# A nanobody at the amino terminus of a STAS domain

A methionine at the very tip of the chain marked this site on a STAS domain-containing protein. It led into a strand of small hydrophobic residues, flanked by a helix and by neighbouring strands bearing an aspartate.

Target sequence: MTAAVVLAPVLDLRAAEPLKGELLAARGQALTLDGSAVERLGGLCLQLLLSAIRTWRADGQVLTFVNASEALTTQWSAFGASPSDLSAQDAPQ

Starting nanobody: QVQLQESGGGSVQPGGSLTLSCAASGYTDSIKVMGWFRQAPGKENEGVAAIFSIGGFTTYADSVKGRFTISRDNAKDTVYLRMNSLKPEDTAIYYCASASRGIAIPGAFDYWGQGTQVTVSS

Backbone model:
């Protein structure tokens, strides 16, 4: 089955270690990140997710965000990160 | 602390359908993901499908997409695998598994059922 993680509602400093662990455990394969539950996004978790996007791309694997909540999308943009990261597919076609 | 009991296995002709059930008991509040794995003779264990407690998000193996559907009855702590258009290649022991972490990968599943045999014979 395709690897998947459902992002926690509160992605603050305390969520960073668990999120990093989940991303590392899923590395080396396609991964889907479900963002439907996200209510808060902190800068450290943003950096982890941006790093994951770059890592999966460098690995030649697909990383896909699905169901991004309005809170996730809004706070992502408020940090100055590209909204296209949350809606774009990483894999070719 | 979590016990899983599969049911619904059996024999069917190619093109047939079966529905597997998995009942969870014990400390079921800890369950974040439930899923199905299968092991065919001489092959490695393969993740088939998983469903998340929160949001009901589902993920599938490419080999079963469009044919298999995972679903959950939260009131009964029960997960189902509806298998349609079965092929001989689907012959395997099917295992229910649960995870206390919110990640669906093979290594994250903590508790496993005893398995139920599915045989698809021509």
């Amino acid at each position: 089955m395709t690897a998947a993680v459902v992002l926690a509602p509160v992605l603050d400093l305390r969520a960073a270690e668990p999120l990093k662990g989940e991303l590392l455990a899923a590395r080396g394969q396609a991964l889907t990140l479900d963002g439907s539950a996200v209510e808060r996004l902190g800068g450290l978790c943003l950096q982890l997710l941006l790093s994951a996007i770059r890592t999966w791309r460098a690995d030649g694997q697909v990383l896909t965000f699905v169901n991004a909540s309005e809170a996730l999308t809004t706070q992502w943009s408020a940090f100055g990160a590209s909204p296209s990261d949350l809606s774009a597919q990483d894999a070719p076609q | 602390q979590v016990q899983l009991q599969e049911s619904g296995g059996g024999s069917v002709q190619p093109g047939g359908s079966l529905t597997l059930s998995c009942a969870a008991s014990g400390y079921t509040d800890s369950i974040k993901v439930m899923g199905w794995f299968r092991q065919a003779p001489g092959k490695e264990n393969e993740g088939v499908a998983a469903i998340f407690s929160i949001g009901g998000f589902t993920t599938y193996a490419d080999s079963v997409k469009g044919r298999f559907t995972i679903s959950r009855d939260n009131a009964k702590d029960t997960v189902y695998l509806r298998m349609n258009s079965l092929k001989p290649e689907d012959t395997a022991i099917y295992y229910c598994a649960s995870a206390s972490r919110g990640i669906a990968i093979p290594g994250a599943f903590d508790y496993w059922g005893q398995g139920t045999q599915v045989t698809v014979s021509s």

Numbering runs sequentially along each chain, with no antibody scheme. All structures and binding effects described here were computed, not measured.

At the start, the binder's F37, A50, T59 and F109 surrounded target M1. Its CDR2 phenylalanines, F52 and F57, lay against the target strand A4 to V6, while CDR3 hydrogen-bonded to that strand's backbone and reached the helix. Mutations below are always in the binder.

## 1. Leucine at 52

Changing F to L at position 52, in CDR2, was predicted to weaken binding. The phenyl ring had covered target A4, V5 and V6. Leucine kept A4 and V6 and reached D34, but lost V5, suggesting that it could not replace the ring's broad, flat surface.

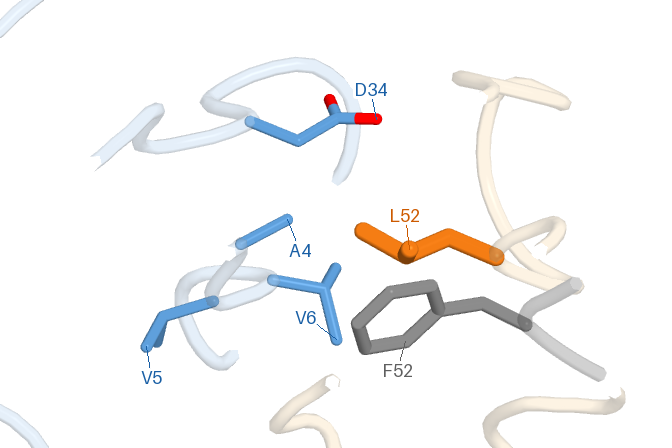
Position 52 changing from F (gray) to L (orange), with target A4, V5, V6 and D34 in blue. Here and below, any dashes link polar atoms that lie close in one sampled model; the discussion ignores those that don't recur across predictions.

## 2. Valine at 57, isoleucine at 109

This candidate combined F to V at position 57 (CDR2) with F to I at position 109 (CDR3), and was predicted to bind far worse. F57 had spanned target A4, V6, T32, D34 and V66, whereas valine only grazed D34. I109 no longer held M1, and backbone hydrogen bonds to M1 and T2 disappeared. Either lost ring could have been responsible.

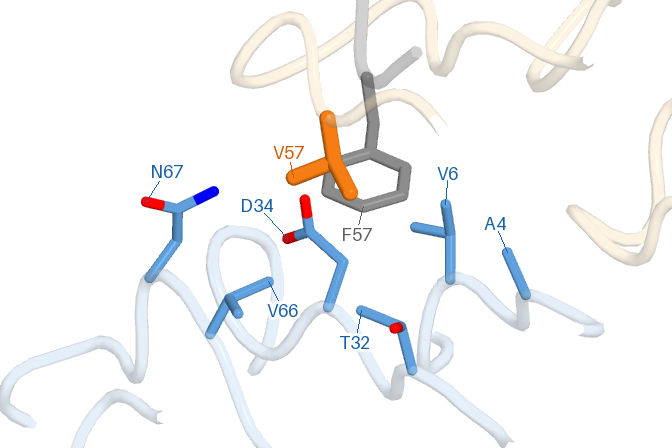
F to V at position 57, near target A4, V6, T32, D34 and V66.

## 3. Tryptophan at 52

With F to W at position 52, the modelled interaction got weaker. Despite its size, the indole missed target V5, and binder Y60 lost its backbone hydrogen bond to T2. Extra aromatic bulk apparently disturbed the fit.

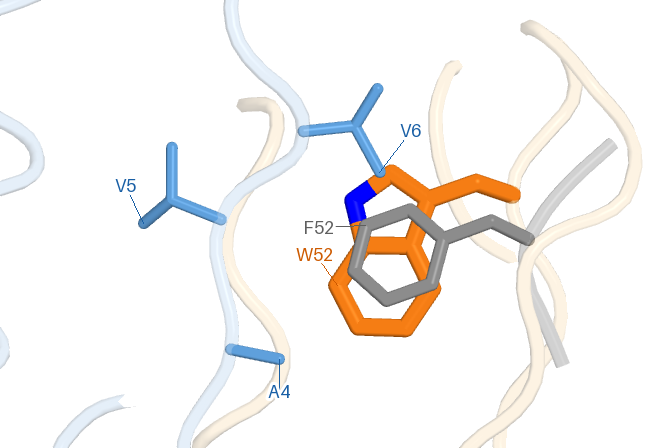
F to W at position 52, beside target A4, V5 and V6.

## 4. Glutamine at 52, threonine at 103

F to Q at position 52, together with I to T at position 103 in CDR3, was predicted to be highly damaging. No reliable binding arrangement emerged, so new contacts could not be assigned. Both original residues had packed against target V5, and making both polar plausibly removed too much hydrophobic cover.

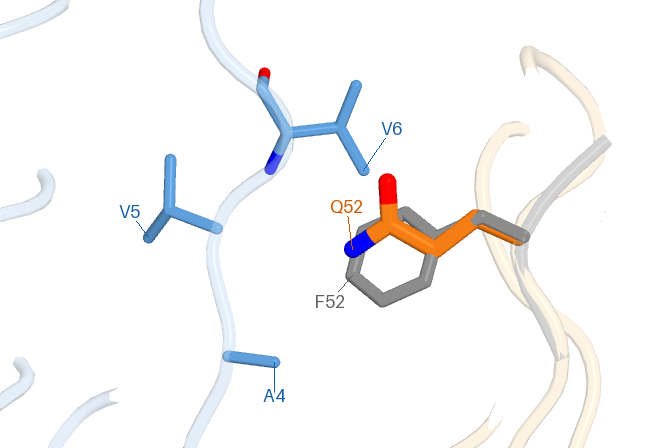
F to Q at position 52, overlaid on the earlier design's pose, with target A4, V5 and V6.

## 5. Valine at 105

The mutation I to V at position 105, in CDR3, was predicted to be tolerated, leaving binding about the same. Valine kept target A3 and exchanged A25 for A26, while binder I103 picked up A25. These small alanines seemed to accept either branched side chain. The mutation was not retained at this point.

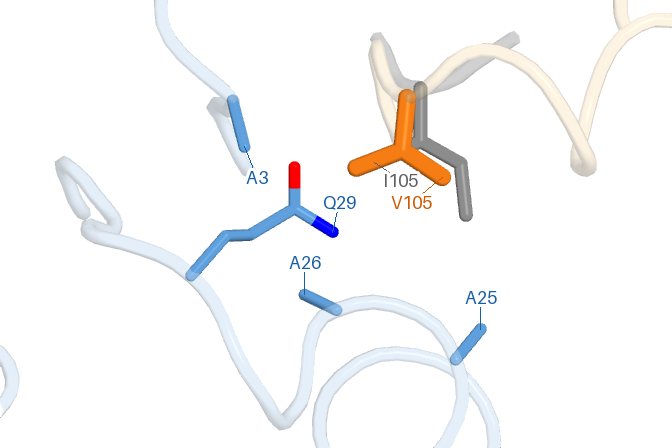
I to V at position 105, with target A3, A25, A26 and Q29.

## 6. Tryptophan at 57

F to W at position 57 gave a candidate expected to be a much weaker binder. Tryptophan added a hydrogen bond to target D34 but lost V66, and the backbone bond between binder Y60 and target T2 went too. The new polar contact apparently could not pay for a poorer fit.

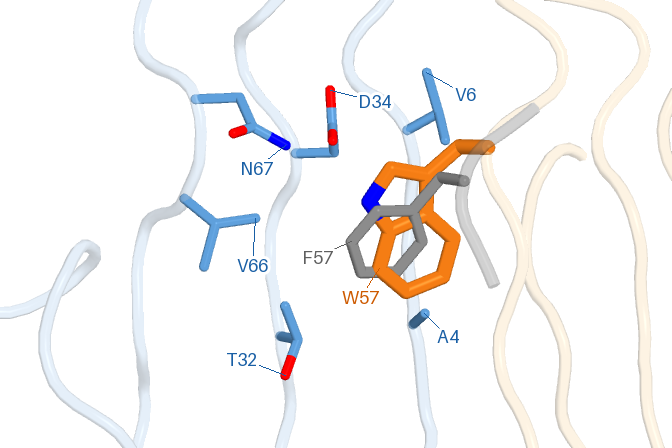
F to W at position 57, near target A4, V6, T32, D34 and V66.

## 7. Valine at 99, arginine at 100

A to V at position 99 and S to R at position 100, both in CDR3, were together predicted to weaken binding greatly. Neither position held a steady target contact before or after, so contacts did not explain the result. The larger side chains may have strained the loop.

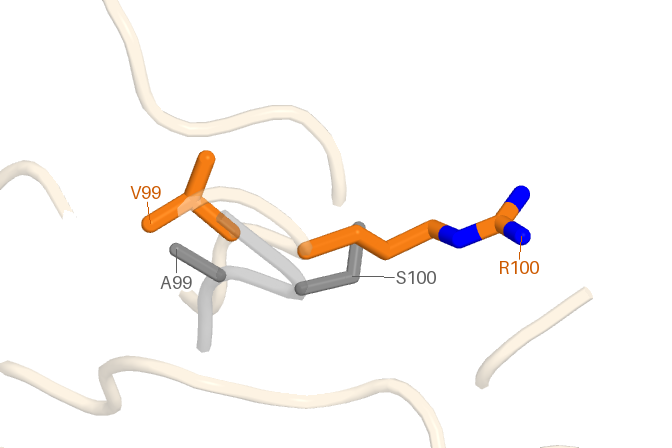
A to V at position 99 and S to R at position 100, with no target residue close enough to draw.

## 8. Isoleucine at 52

After F to I at position 52, the modelled interaction got much weaker. Isoleucine retained target A4 and V6 but lost V5, and binder T59 left A4. Leucine had shared these losses at less cost, so branching next to the backbone may have been an added liability.

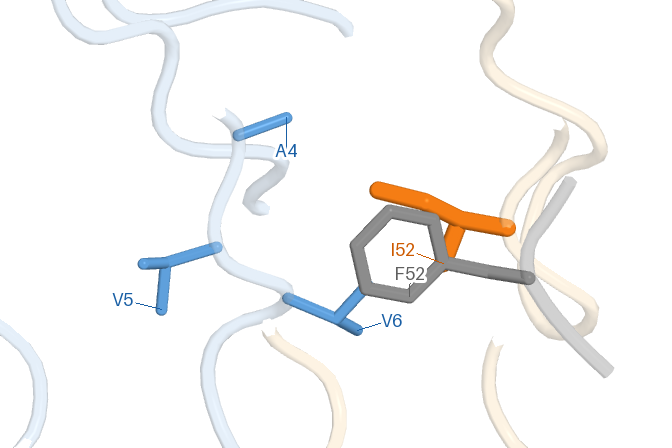
F to I at position 52, beside target A4, V5 and V6.

## 9. Tyrosine at 52

The candidate with F to Y at position 52 was predicted to bind worse. Tyrosine hydrogen-bonded to the backbone of target A4, and CDR3 gained contacts. However, the ring left V5, binder F57 left T32 and V66, and G47 lost its backbone bond to M1. Accommodating the hydroxyl seemed to shift the surrounding interface.

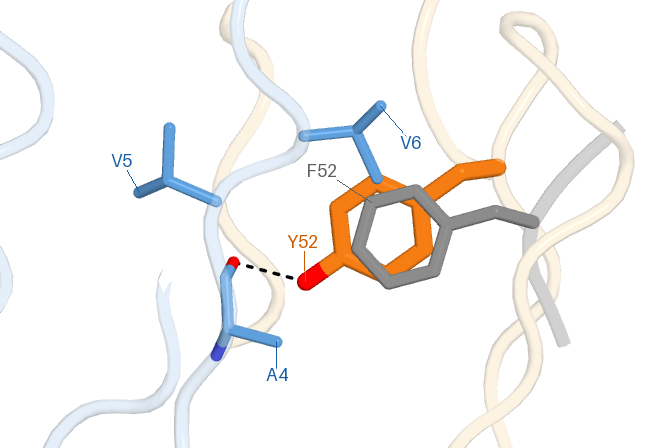
F to Y at position 52, beside target A4, V5 and V6.

## 10. Valine at 104, tyrosine at 105

Pairing A to V at position 104 with I to Y at position 105 in CDR3 was predicted to be very damaging. V104 kept the backbone bond to target A4 and added packing on M1. Y105 kept A25 but lost A3, and binder Y60 lost its bond to T2. Crowding was plausible, though neither mutation could be singled out.

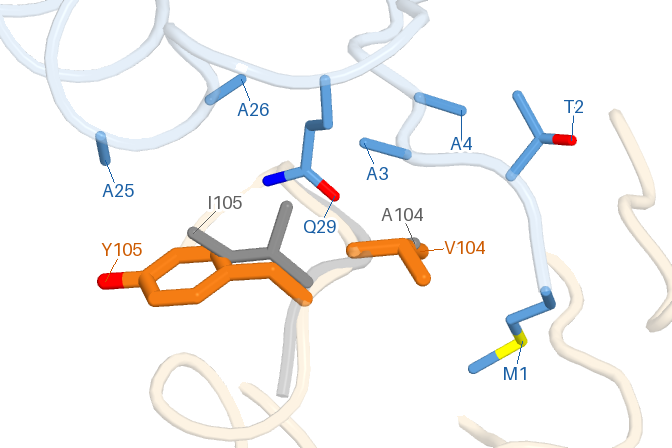
A to V at position 104 and I to Y at position 105, near target M1 to A4, A25 and A26.

## 11. Leucine at 57, threonine at 103

F to L at position 57 with I to T at position 103 was expected to make a weaker binder. Of the ring's former partners, leucine kept only target D34. Threonine traded packing on V5 and E22 for a hydrogen bond to E22, which probably did not offset the combined loss of nonpolar contact.

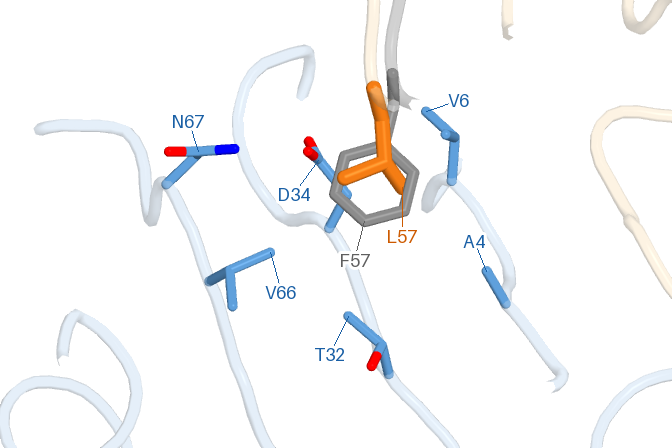
F to L at position 57, near target A4, V6, T32, D34 and V66.

## 12. Leucine at 54

With I to L at position 54, in CDR2, the candidate was predicted to bind better. Isoleucine had made no lasting target contact, whereas leucine packed against V6 and A37. Moving the branch farther from the backbone probably brought a methyl group within reach of this hydrophobic patch. This became the best design so far.

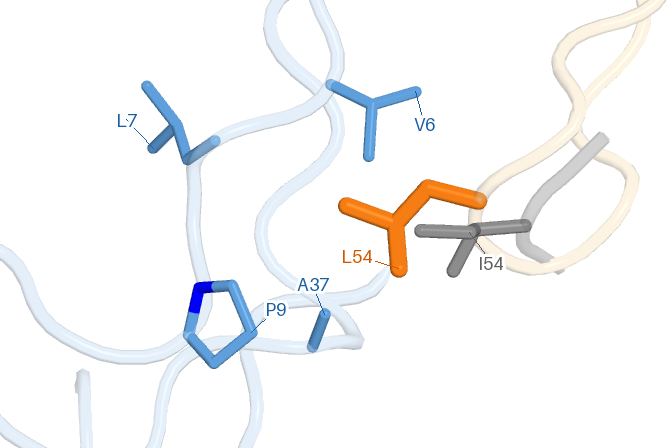
I to L at position 54, with target V6, L7, P9 and A37.

## 13. Valine at 52

On the L54 background, F to V at position 52 was predicted to weaken binding sharply. Valine touched only target V6, while binder F57 lost V6 and Y60 lost its bond to T2. A short, branched side chain seemed unable to span the strand or support its neighbours.

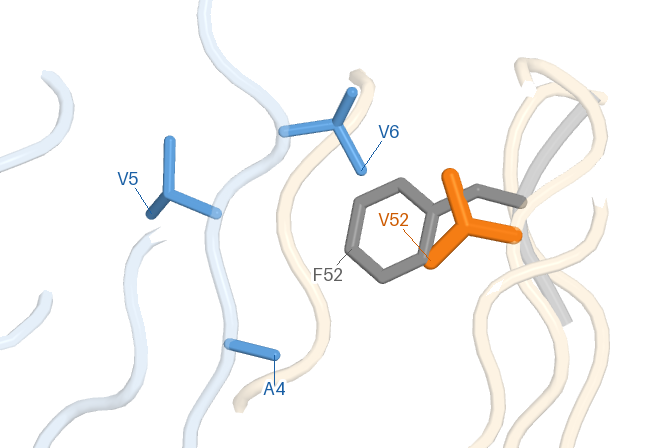
F to V at position 52, beside target A4, V5 and V6.

## 14. Leucines at 57 and 103

When F to L at position 57 accompanied I to L at position 103, the modelled interaction got weaker. L57 held target V6 and D34 but lost A4 and V66. L103 merely brushed V5, E22 and A26, where isoleucine had packed. Both remained hydrophobic, which pointed to shape as the problem without showing which mutation mattered more.

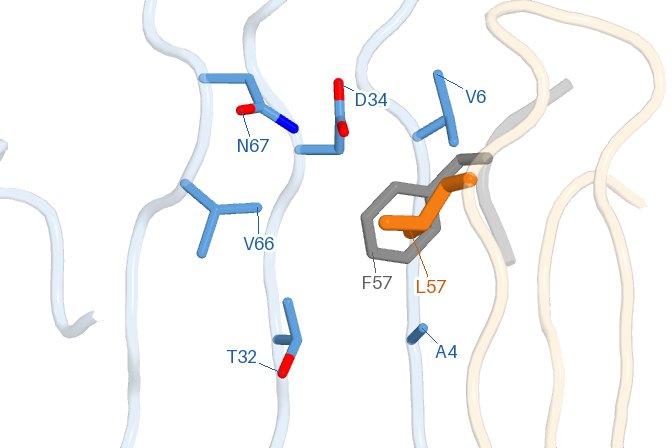
F to L at position 57, near target A4, V6, T32, D34 and V66.

## 15. Glycine at 50, alanine at 59

A to G at position 50 and T to A at position 59, both in CDR2, produced a candidate predicted to bind far worse. Both residues had packed on target M1, and T59 had also touched A4 and hydrogen-bonded to the T2 backbone. Their replacements made only faint contact, probably leaving the methionine poorly enclosed.

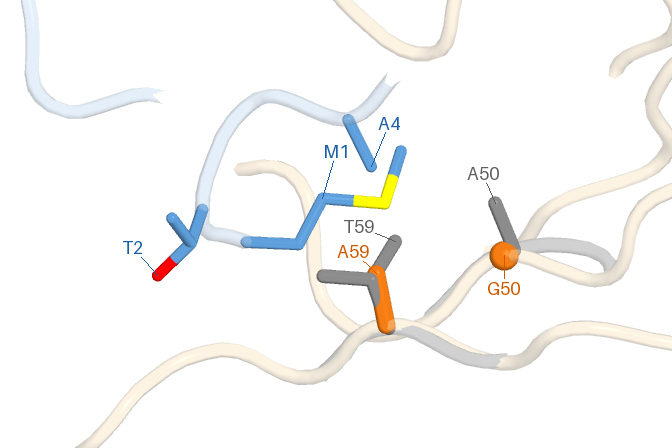
T to A at position 59 and A to G at position 50, with target M1, T2 and A4.

## 16. Asparagine at 102, valine at 105

The CDR3 pair G to N at position 102 and I to V at position 105 was predicted to be advantageous. Glycine had only skimmed the target, whereas N102 formed a backbone-to-backbone hydrogen bond with V6. V105 kept A3 and A26 but gave up A25. Since valine alone had been neutral on the earlier background, asparagine was the likelier contributor, perhaps by steadying the loop. Both mutations joined L54 in the best design so far.

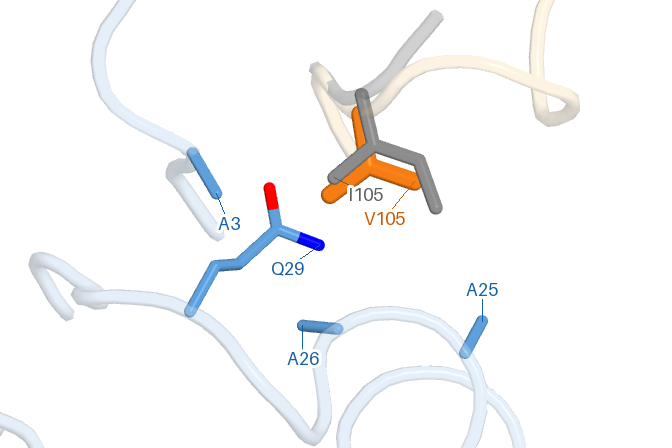
I to V at position 105, with target A3, A25, A26 and Q29.

## 17. Threonine at 55

G to T at position 55, in CDR2, was expected to give a stronger binder. Glycine had no stable target contact. Threonine packed on V6 and hydrogen-bonded to D34, its methyl and hydroxyl suiting adjacent nonpolar and acidic residues. Binder L54 also reached P9, although F57 released V6. The mutation was carried forward.

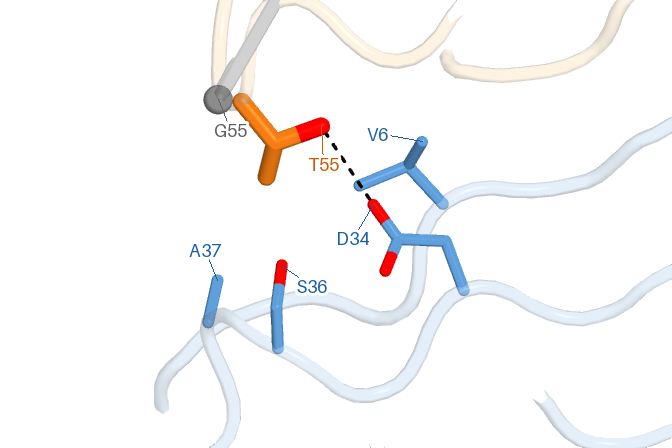
G to T at position 55, with target V6, D34, S36 and A37.

## 18. Tyrosine at 52 on the updated design

Added to the best design so far, F to Y at position 52 was predicted to be severely damaging. Tyrosine again bonded to the target A4 backbone and lost V5. Binder Y60 lost its bond to T2, and N102 now bonded to V6 through its side chain instead of its backbone. The hydroxyl apparently disrupted backbone pairing.

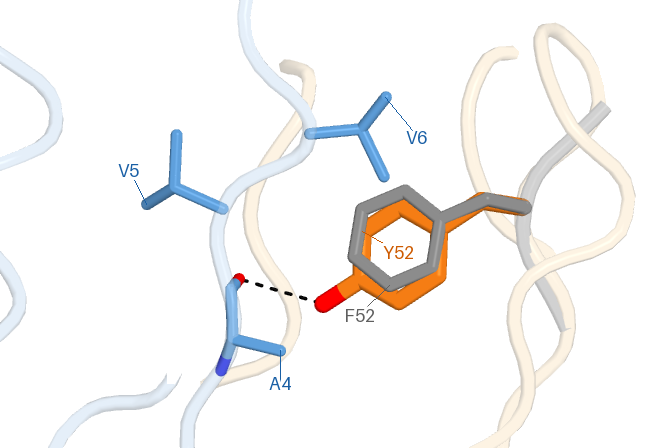
F to Y at position 52 in the updated design, beside target A4, V5 and V6.

## 19. Tyrosine at 109

With F to Y at position 109, in CDR3, the candidate was predicted to bind worse. Phenylalanine had packed against target M1, which tyrosine scarcely touched. A polar hydroxyl probably sat poorly in the methionine's hydrophobic surroundings.

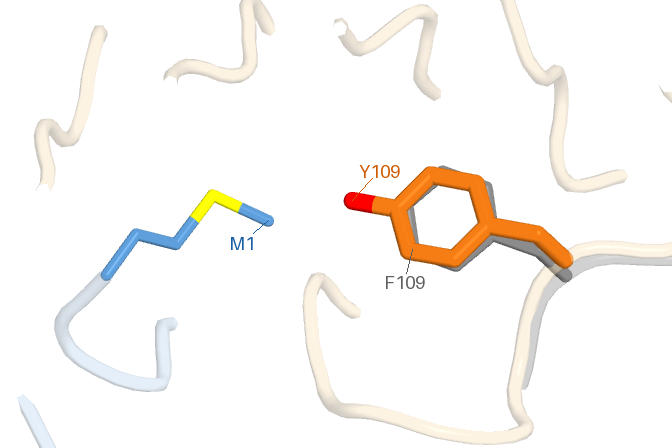
F to Y at position 109, beside target M1.

## What the target wants

The best design overall was candidate 17, carrying L54, T55, N102 and V105. It was predicted to bind far better than the start, with a confidently modelled interface.

Final nanobody: QVQLQESGGGSVQPGGSLTLSCAASGYTDSIKVMGWFRQAPGKENEGVAAIFSLTGFTTYADSVKGRFTISRDNAKDTVYLRMNSLKPEDTAIYYCASASRNIAVPGAFDYWGQGTQVTVSS

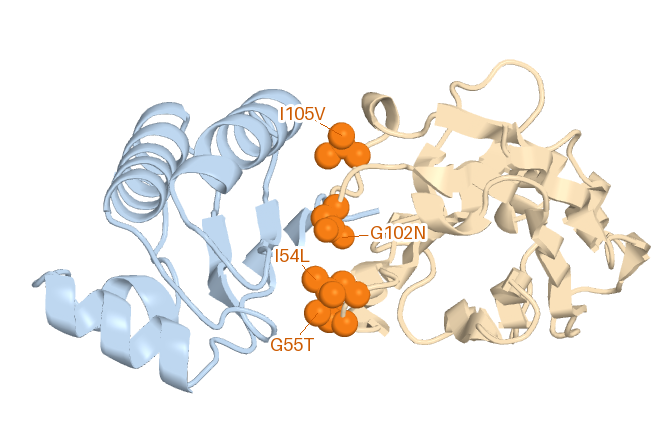
The final complex, with the target pale blue, the binder pale orange and the side chains that differ from the start as orange spheres.

The predictions favored enclosing target M1 with binder F37, A50, T59 and F109, and holding the target's backbone at M1, T2, A4 and V6 through binder G47, Y60, A104 and N102, respectively. They preferred phenylalanine at 52, the only residue tried there that packed on V5, and at 57, where no replacement reached V66.

At the edge of the site, they favored leucine at 54 against target V6, P9 and A37, and threonine at 55 to combine packing on V6 with a hydrogen bond to D34. Facing the helix, isoleucine suited 103, while 105 accepted isoleucine or valine.

The predictions argued against resizing the rings at 52 and 57, adding hydroxyls at 52 or 109, trimming 50 and 59 together, or enlarging the pairs 99 and 100 or 104 and 105. New hydrogen bonds accompanied predicted gains where the central packing and backbone pairing largely survived, and losses where they came at the expense of that fit.